# Mutating a minibinder against a Bet v I/major latex protein domain

The target is a Bet v I/Major latex protein domain-containing protein from Pentapetalae.

Target sequence: MGVVTYSQEFTCAVAPSRMFKALILDSHNIIPKIVPGGIKSVEFIEGDGGVGSIKQTNFGESAHIKYTKHKIDALDVENFYCKYTLIESDIKFDKIKFIVYEVKFASANDGCVCKMTSEYHVEEGAELKEDDIKQGKDRAMGLFKTVEEYLLANPVVCA

The starting design is an 88-residue minibinder: GDDDDDDEEEAREILEEMMREMREILEEILESDNLSPRQLAALRWRYRARRFFFLQLEPGPASDYLDLFRDFLRELREIRRELREAQQ

Backbone model:
Amino acid sequence: MGVVTYSQEFTCAVAPSRMFKALILDSHNIIPKIVPGGIKSVEFIEGDGGVGSIKQTNFGESAHIKYTKHKIDALDVENFYCKYTLIESDIKFDKIKFIVYEVKFASANDGCVCKMTSEYHVEEGAELKEDDIKQGKDRAMGLFKTVEEYLLANPVVCA
Amino acid sequence: GDDDDDDEEEAREILEEMMREMREILEEILESDNLSPRQLAALRWRYRARRFFFLQLEPGPASDYLDLFRDFLRELREIRRELREAQQ
């Protein structure tokens, strides 16, 4: 059983509580406004956002991936931490069984540092292509930086 | 068909122009001295939202996205116009 872990870290000029609220706690209300056309809707199809909840993200009609479902495995609001697992998508990721994500925001200067960890559970003997990992990291970074800019442009949102 | 080849060529030309506009927007934002932090964030947000959408597109012939690429290019050019006007 293969488990491969990747991480990335970046700084944001927005307080950790605002980033965490937009991306994790209130994502169903906020994210579709931030990425119009790119993310059509975000819904908790089970639960209310706490541990055990299932969050479905629906992408635009032209998107490669039409939807994903993530299960919330752990949530620590005080420390701006969330662990969640990609459990379903409309496309099958070759050689990948599931992916466990961890995200943590910590105060730094007037903003925060975001650390994201991706744990890939892969089929026996499988090797992941470096380009595919990079694309996934770039998409996650792209979403987080888009949220950062939106929050900077709209100071009252998630305040 | 021959019509499909013409559409594919047009779509690829528009795609190349979009990539050039996106690069130029980023460079102009980095060089800007006269915009408020909020104004810069709003322009960066529009740019990043478009970039995120583009990165998610289904692989396939560029011609399948011809109208979408035209709309993206128009919006990118609006962003650049606003950047240049704000620097007046």
């Amino acid at each position: 059983m293969g488990v491969v872990t990747y991480s990335q870290e970046f700084t944001c000029a927005v307080a950790p509580s605002r980033m965490f609220k937009a991306l994790i706690l209130d994502s169903h209300n906020i994210i579709p406004k931030i990425v119009p056309g790119g993310i059509k809707s975000v819904e908790f199809i089970e639960g209310d956002g706490g541990v055990g909840s299932i969050k479905q993200t629906n992408f635009g009609e032209s998107a490669h991936i039409k939807y994903t479902k993530h299960k919330i495995d752990a949530l620590d609001v005080e420390n701006f931490y969330c662990k969640y697992t990609l459990i379903e998508s409309d496309i099958k990721f070759d050689k990948i069984k599931f992916i466990v994500y961890e995200v943590k925001f910590a105060s730094a200067n007037d903003g925060c540092v975001c650390k994201m960890t991706s744990e890939y559970h892969v089929e026996e003997g499988a090797e992941l292509k470096e380009d595919d990992i990079k694309q996934g990291k770039d998409r996650a970074m792209g979403l987080f930086k888009t949220v950062e800019e939106y929050l900077l442009a709209n100071p009252v949102v998630c305040a | 068909g021959d019509d499909d080849d013409d559409d594919e060529e047009e779509a690829r030309e528009i795609l190349e122009e979009m990539m050039r506009e996106m690069r130029e927007i980023l460079e102009e934002i980095l060089e800007s001295d006269n915009l408020s932090p909020r104004q810069l964030a709003a322009l960066r947000w529009r740019y990043r939202a478009r970039r995120f959408f583009f990165l998610q597109l289904e692989p396939g012939p560029a011609s399948d996205y011809l109208d979408l690429f035209r709309d993206f290019l128009r919006e990118l050019r609006e962003i650049r116009r606003e950047l240049r006007e704000a620097q007046q």

All structures and outcomes here come from computed models assessed at the interface, and none is measured.

The binder lays its second helix across the target. At one end, R38 rests on target A153 and P155, with A41 beside it, and R44 forms a salt bridge with target E149. In the middle, W45, R48, F52 and F53 cover helical surface and the loop at target V35 to I39. At the far end, Q56 and the binder loop after it meet target S62 and H64, partly through backbone hydrogen bonds.

Each round mutates the parent sequence, meaning the best binder so far.

## Round 1

The mutations are R to Y at position 38 and F to L at position 52. R38 touches target A153 and P155; F52 sits against target V35, I39, R139 and L143.

After these changes, the binder is predicted to bind more loosely. Y38 keeps only target P155, while L52 loses target I39 and gains G142. Leucine may fill this patch less well, though either mutation could be responsible.

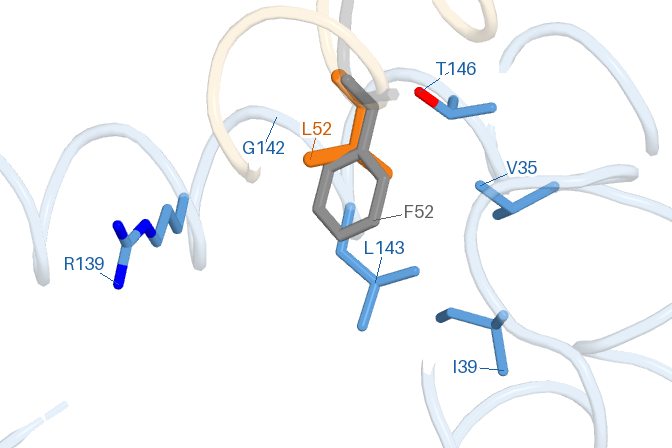
F to L at position 52 near target V35, I39, R139 and L143, with the old side chain gray, the new one orange and target residues blue. Only one of the repeated predictions is pictured each time, with dashes for its possible hydrogen bonds; only those that persist from model to model count as bonds in the text.

## Round 2

Next come R to D at position 38 and L to V at position 68. R38 lies on target A153 and P155, while L68, in the third helix, grazes target S62.

In this variant, the modelled interaction is weakened. V68 still grazes S62, but D38 only brushes target L152, so losing arginine's reach is the likelier cause.

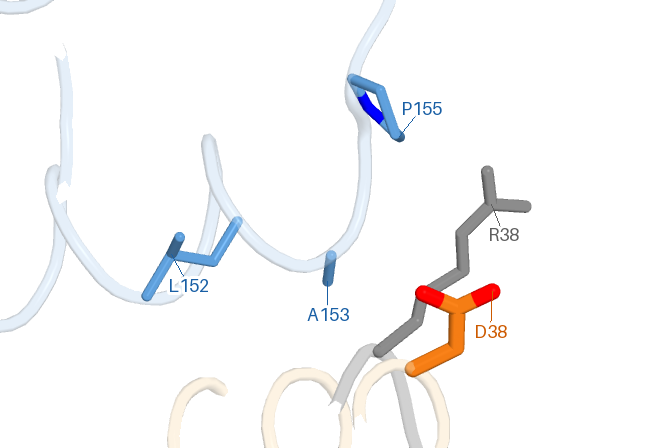
R to D at position 38, with target L152, A153 and P155.

## Round 3

F to Q at position 52 is paired with Q to K at position 56. F52 covers the patch around target V35 and L143; Q56 touches target F59 and hydrogen-bonds to G38, H64 and R139.

This binder is expected to hold the target far more loosely. It has no reliable modelled placement. Plausibly glutamine suits the nonpolar patch poorly, and lysine is repelled by target R139.

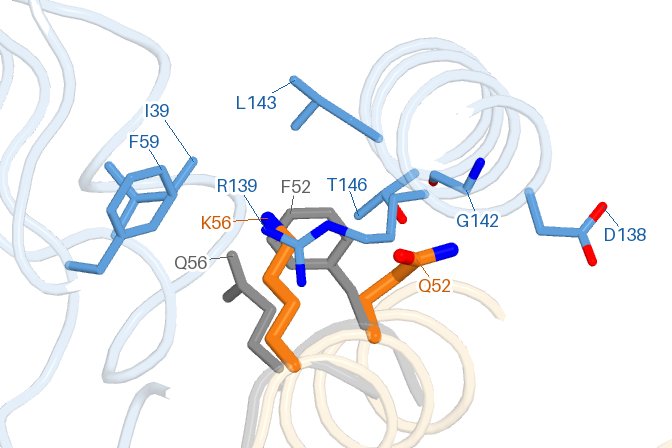
F to Q at position 52 and Q to K at position 56, laid onto the parent's pose near target I39, F59, R139 and L143.

## Round 4

Here we have R to Y at position 48 and G to R at position 60. R48 lies against target K145 and T146; G60, in the loop, has no consistent partner.

Owing to these mutations, the predicted complex strengthens, and both enter the parent sequence. Y48 keeps those contacts and adds target E149 and a backbone hydrogen bond with T146. Binder W45 gains target P36 and T146, and binder F52 gains target G142. Since R60 finds no steady partner either, tyrosine is the likelier contributor, perhaps by offering a broad ring and removing a positive charge beside target K145.

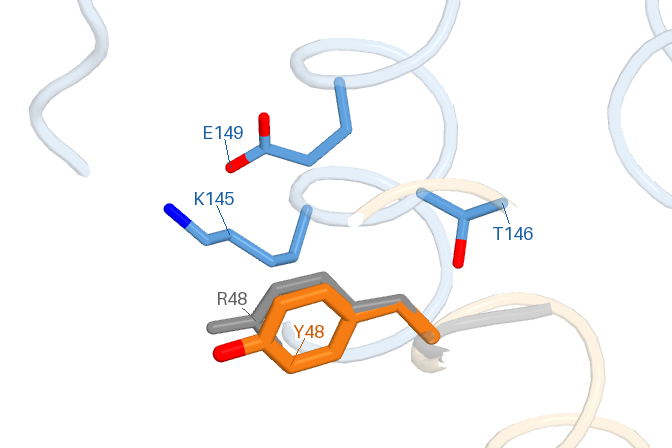
R to Y at position 48, with target K145, T146 and E149.

## Round 5

The loop receives L to G at position 57 and E to F at position 58. L57 touches target S62. E58 pairs its backbone with that serine, rests on target H64 and forms a salt bridge with target K66.

Under this variant, interaction is predicted to be disfavoured. Both new residues merely skim the target loop, although binder L55 and Y65 pick up contacts. A flexible glycine and the missing salt bridge may both loosen the pairing.

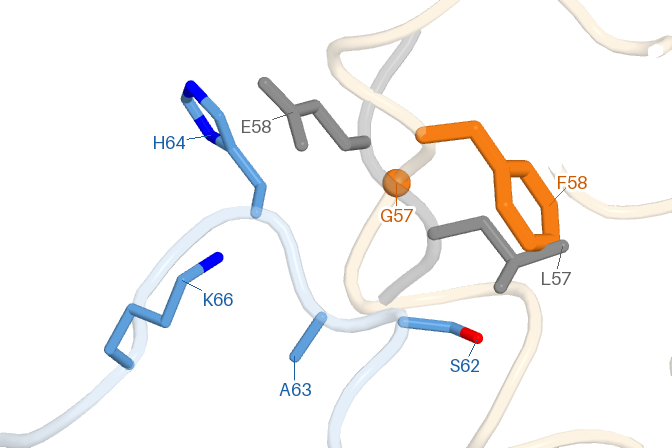
L to G at position 57 and E to F at position 58, with target S62, A63, H64 and K66.

## Round 6

The pair is A to E at position 41 and L to T at position 57. A41 nestles against target L152 and A153, and L57 against target S62.

The computed verdict is greatly reduced binding. No dependable pose emerges to explain it, but a larger, charged residue may fit badly in alanine's nonpolar spot.

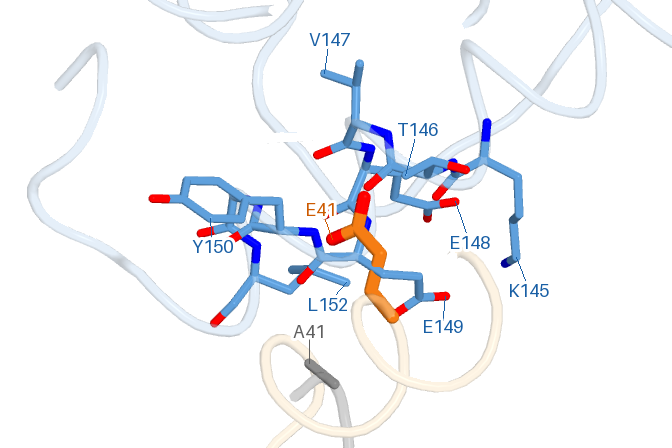
A to E at position 41, laid onto the parent's pose beside target K145 through L152.

## Round 7

A to V at position 41 comes with Q to F at position 56. A41 contacts target L152 and A153; Q56 touches target F59 and bonds to the backbones of target G38 and H64.

After these mutations, predicted binding is much looser. V41 keeps alanine's partners, but binder R38 loses its own, and binder R44 comes near the like-charged target K145. F56 gains target R139 but lacks the bond to G38. Extra bulk at either site may unseat the helix.

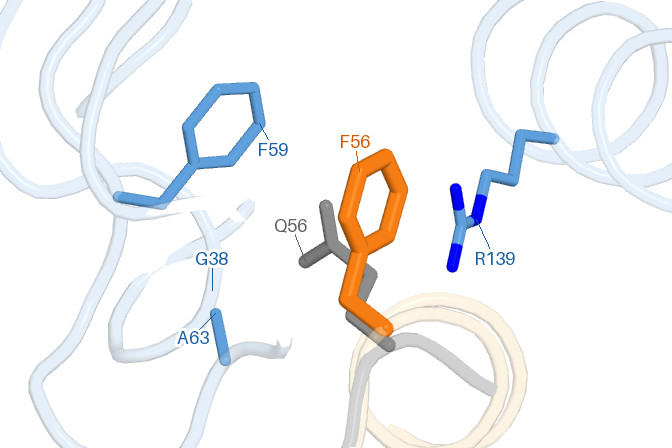
Q to F at position 56, with target G38, F59, A63 and R139.

## Round 8

This round makes A to F at position 49 and F to T at position 52. A49 lightly meets target I34 and T146, while F52 spans target V35, I39, R139, G142 and L143.

In this variant, the predicted interaction is severely weakened. The binder cannot be placed with confidence, suggesting that a ring one helical turn away cannot stand in for F52.

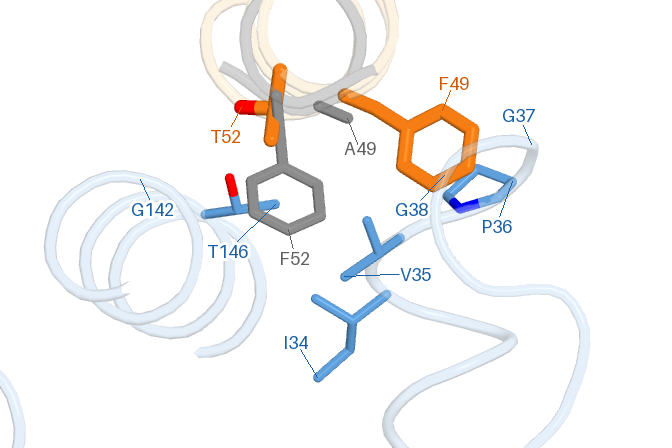
A to F at position 49 and F to T at position 52, laid onto the parent's pose near target I34, V35, G142 and T146.

## Round 9

The same sites take A to G at position 49, beside target I34 and T146, and F to H at position 52, on the patch around target V35 and L143.

This binder is expected to bind far more loosely. Its placement is again uncertain. Histidine may be too polar despite its ring, and glycine may destabilize the helix.

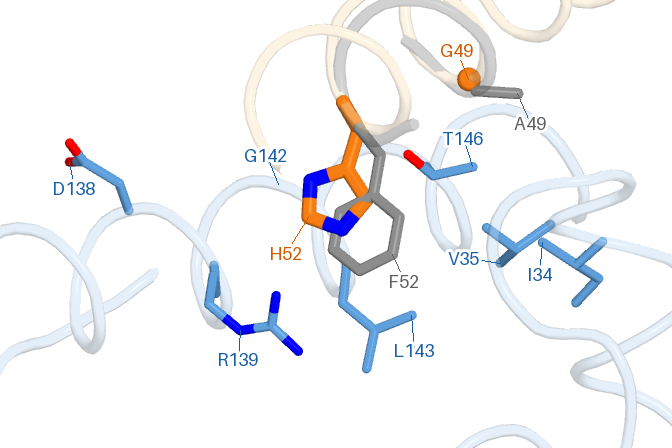
A to G at position 49 and F to H at position 52, laid onto the parent's pose near target I34, V35, R139 and L143.

## Round 10

The mutations are F to I at position 53 and Q to I at position 56. F53 lies over target G37 and G38; Q56 touches target F59 and bonds to the backbones of target G38 and H64.

With these changes, the modelled complex strengthens, and both join the parent sequence. I53 covers the same glycines. I56 keeps the backbone bond with target H64 and now rests on target G38, A63 and R139, while binder L55 also engages R139. Binder W45 loses target T146. Compact nonpolar side chains may seat better against these loops, though the two contributions cannot be separated.

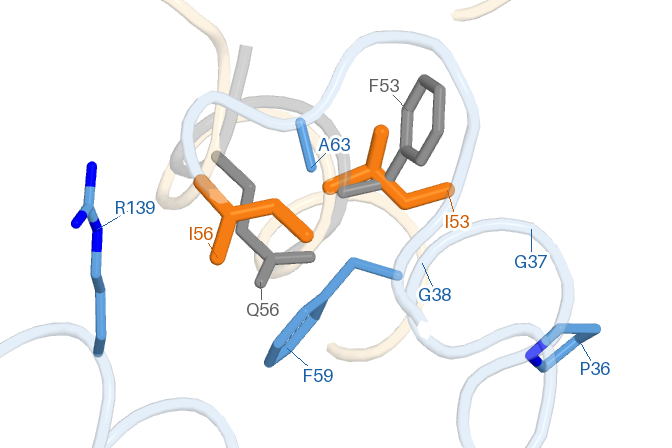
F to I at position 53 and Q to I at position 56, with target G37, G38, F59, A63 and R139.

## Round 11

R to Y at position 38 now accompanies P to A at position 59. R38 touches target A153 and P155, and P59 leans on target H64.

Under this variant, interaction is predicted to be strongly disfavoured. Neither new residue holds a contact, and binder R44 loses its salt bridge with target E149. Loosening both ends of the interface at once may explain the large drop.

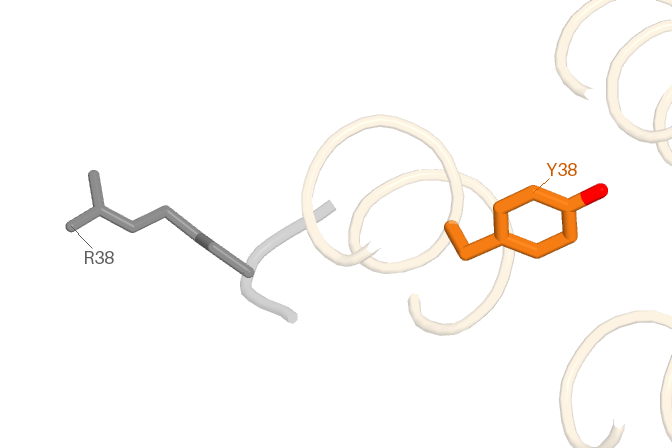
R to Y at position 38, with the parent laid onto the new pose and no target residue near enough to draw.

## Round 12

Next are W to Y at position 45 and E to L at position 58. W45 bonds to the backbone of target I34 and contacts I34, P36, E149 and Y150. E58 pairs with target S62 and touches H64.

The predicted verdict is sharply reduced binding. Y45 preserves the hydrogen bond and trades target P36 for T146, while binder L58 and P59 come away from the target. The detached loop probably matters, and the smaller ring may contribute.

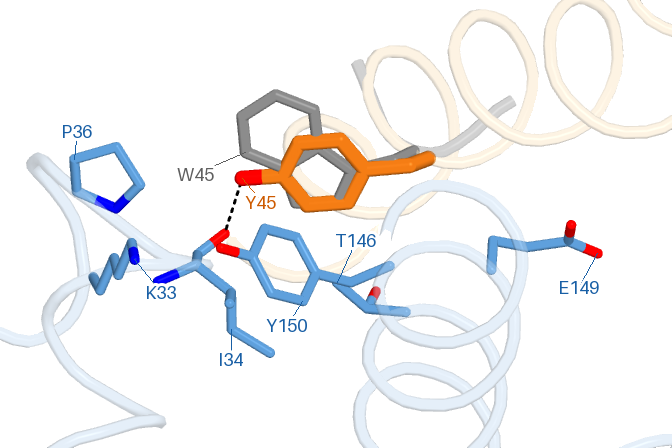
W to Y at position 45, with target I34, P36, T146, E149 and Y150.

## Round 13

R to D at position 38 is combined with Y to N at position 48. R38 reaches target A153 and P155; Y48 spans target K145, T146 and E149.

After these mutations, the binder is expected to bind more loosely. D38 makes only glancing contacts, and N48 retains only target T146. Both seem too short to cover the original surface.

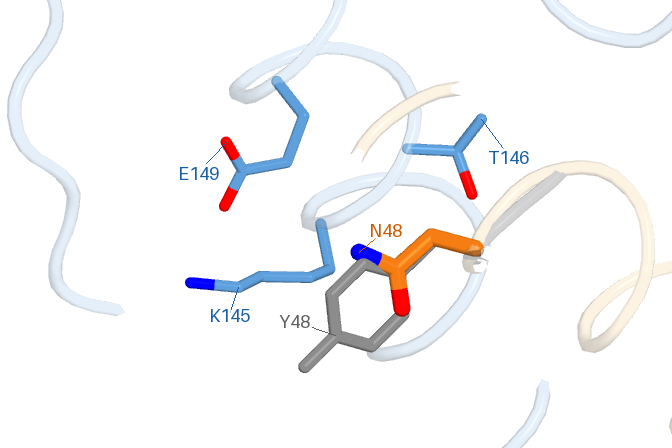
Y to N at position 48, with target K145, T146 and E149.

## Round 14

The pair is Y to T at position 48 and E to W at position 58. Y48 covers target K145, T146 and E149, and E58 meets target S62 and H64.

In this variant, the computed interaction is greatly weakened. T48 holds only target T146. W58 keeps glutamate's contacts and adds target I91, but binder P59 loses target H64. The reduced coverage at 48 and a crowded loop could both be costly.

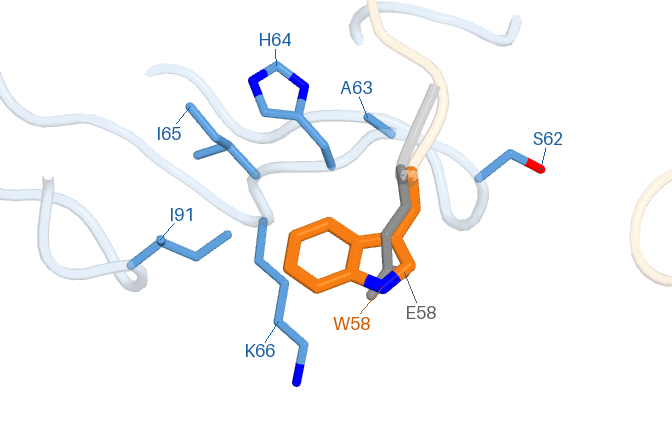
E to W at position 58, with target S62, H64, K66 and I91.

## Round 15

Y to R at position 48 comes with E to L at position 58. Again, Y48 lies along target K145, T146 and E149, and E58 along target S62 and H64.

This binder is predicted to hold the target more loosely. R48 lacks the contact with target E149, and binder W45 loses target P36, undoing gains from round 4. L58 keeps the backbone bond to target S62 this time, which points toward the missing tyrosine without isolating it.

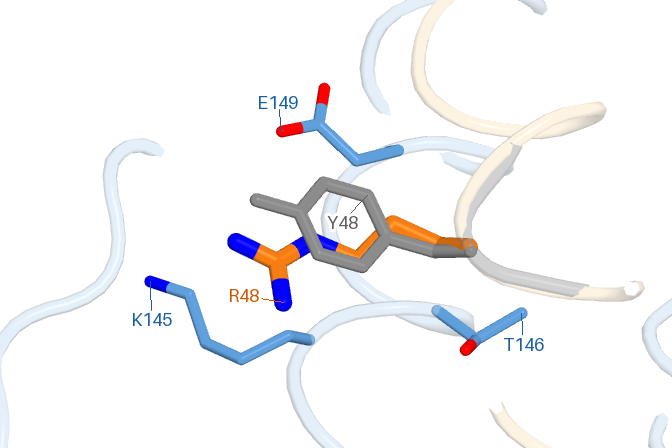
Y to R at position 48, with target K145, T146 and E149.

## Round 16

Here we have A to L at position 41 and E to D at position 58. A41 sits against target L152 and A153; E58 adjoins target S62 and H64.

Owing to these mutations, the modelled complex weakens greatly. The binder shifts: L41 has no stable contact, R38 loses its partners, and D58 only brushes target I65, F93 and R139. Leucine may be too bulky for the helix's close approach, though the loop change could also move it.

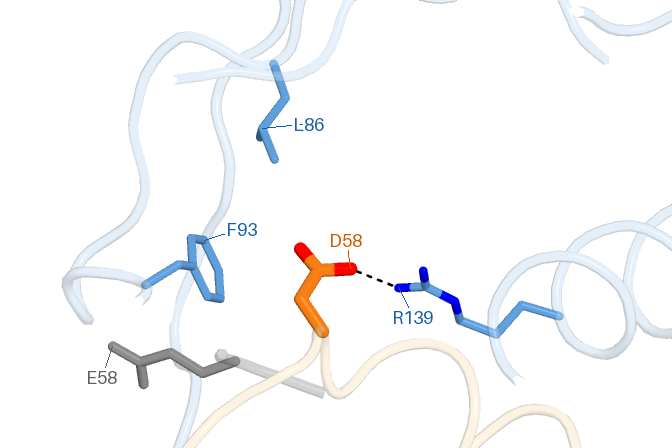
E to D at position 58, with the parent laid onto the new pose near target L86, F93 and R139.

## Round 17

The mutations are I to F at position 53 and L to D at position 55. I53 covers target G37 and G38; L55 rests against target R139 and shares a backbone hydrogen bond with it.

Under this variant, interaction is expected to be disfavoured. F53 keeps both glycines, but D55 hardly reaches target R139, and binder F52 loses target G142. Packing against this arginine may be worth more than offering it an opposite charge.

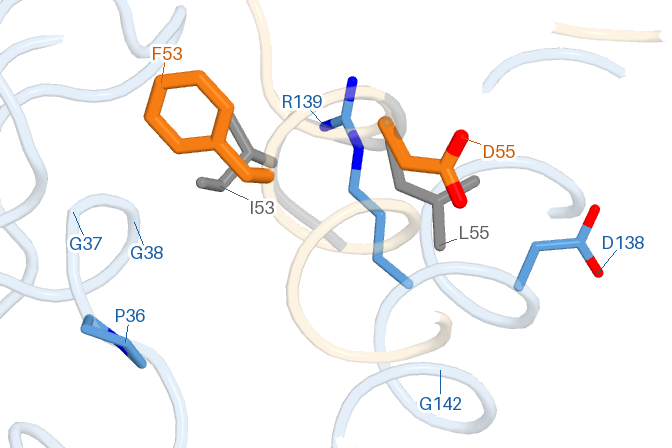
I to F at position 53 and L to D at position 55, with target G37, G38, R139 and G142.

## The resulting design

The best design comes from round 10: GDDDDDDEEEAREILEEMMREMREILEEILESDNLSPRQLAALRWRYYARRFIFLILEPRPASDYLDLFRDFLRELREIRRELREAQQ

It carries Y48, I53, I56 and R60. It is predicted to bind far better than the starting design, with a confidently modelled interface.

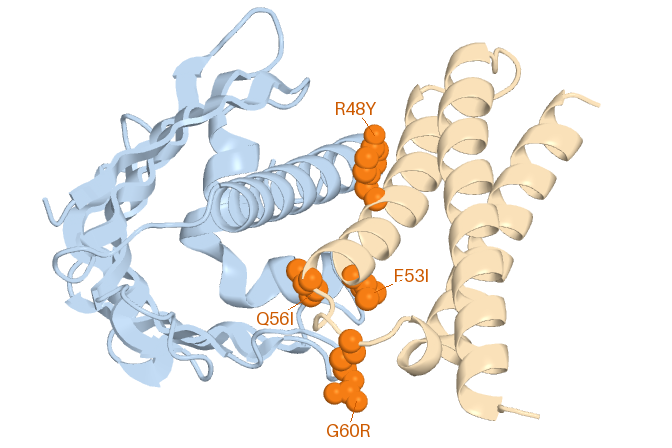
The whole final complex, with the target pale blue, the binder pale orange and side chains that differ from the start as orange spheres.

## What this target wants

The predictions favour a helix with an aromatic centre: W45 bonding to the backbone of target I34, Y48 lying across target K145, T146 and E149, and F52 on the nonpolar patch around target V35, I39 and L143. At one end they favour a long arginine at 38, a small alanine at 41, and R44 opposite target E149. At the other they favour aliphatic I53, L55 and I56 against the target's loops and R139, followed by L57, E58 and P59 running along target S62 and H64 with the backbone pairing intact.

They argue against enlarging position 41, putting smaller or polar residues at 52, shortening 48, replacing R38 with tyrosine or aspartate, making 55 acidic, or disturbing the loop at 57 to 59. Because every round changes two residues, these preferences are inferred from paired mutations, and are firmest where a pattern recurs with different partners.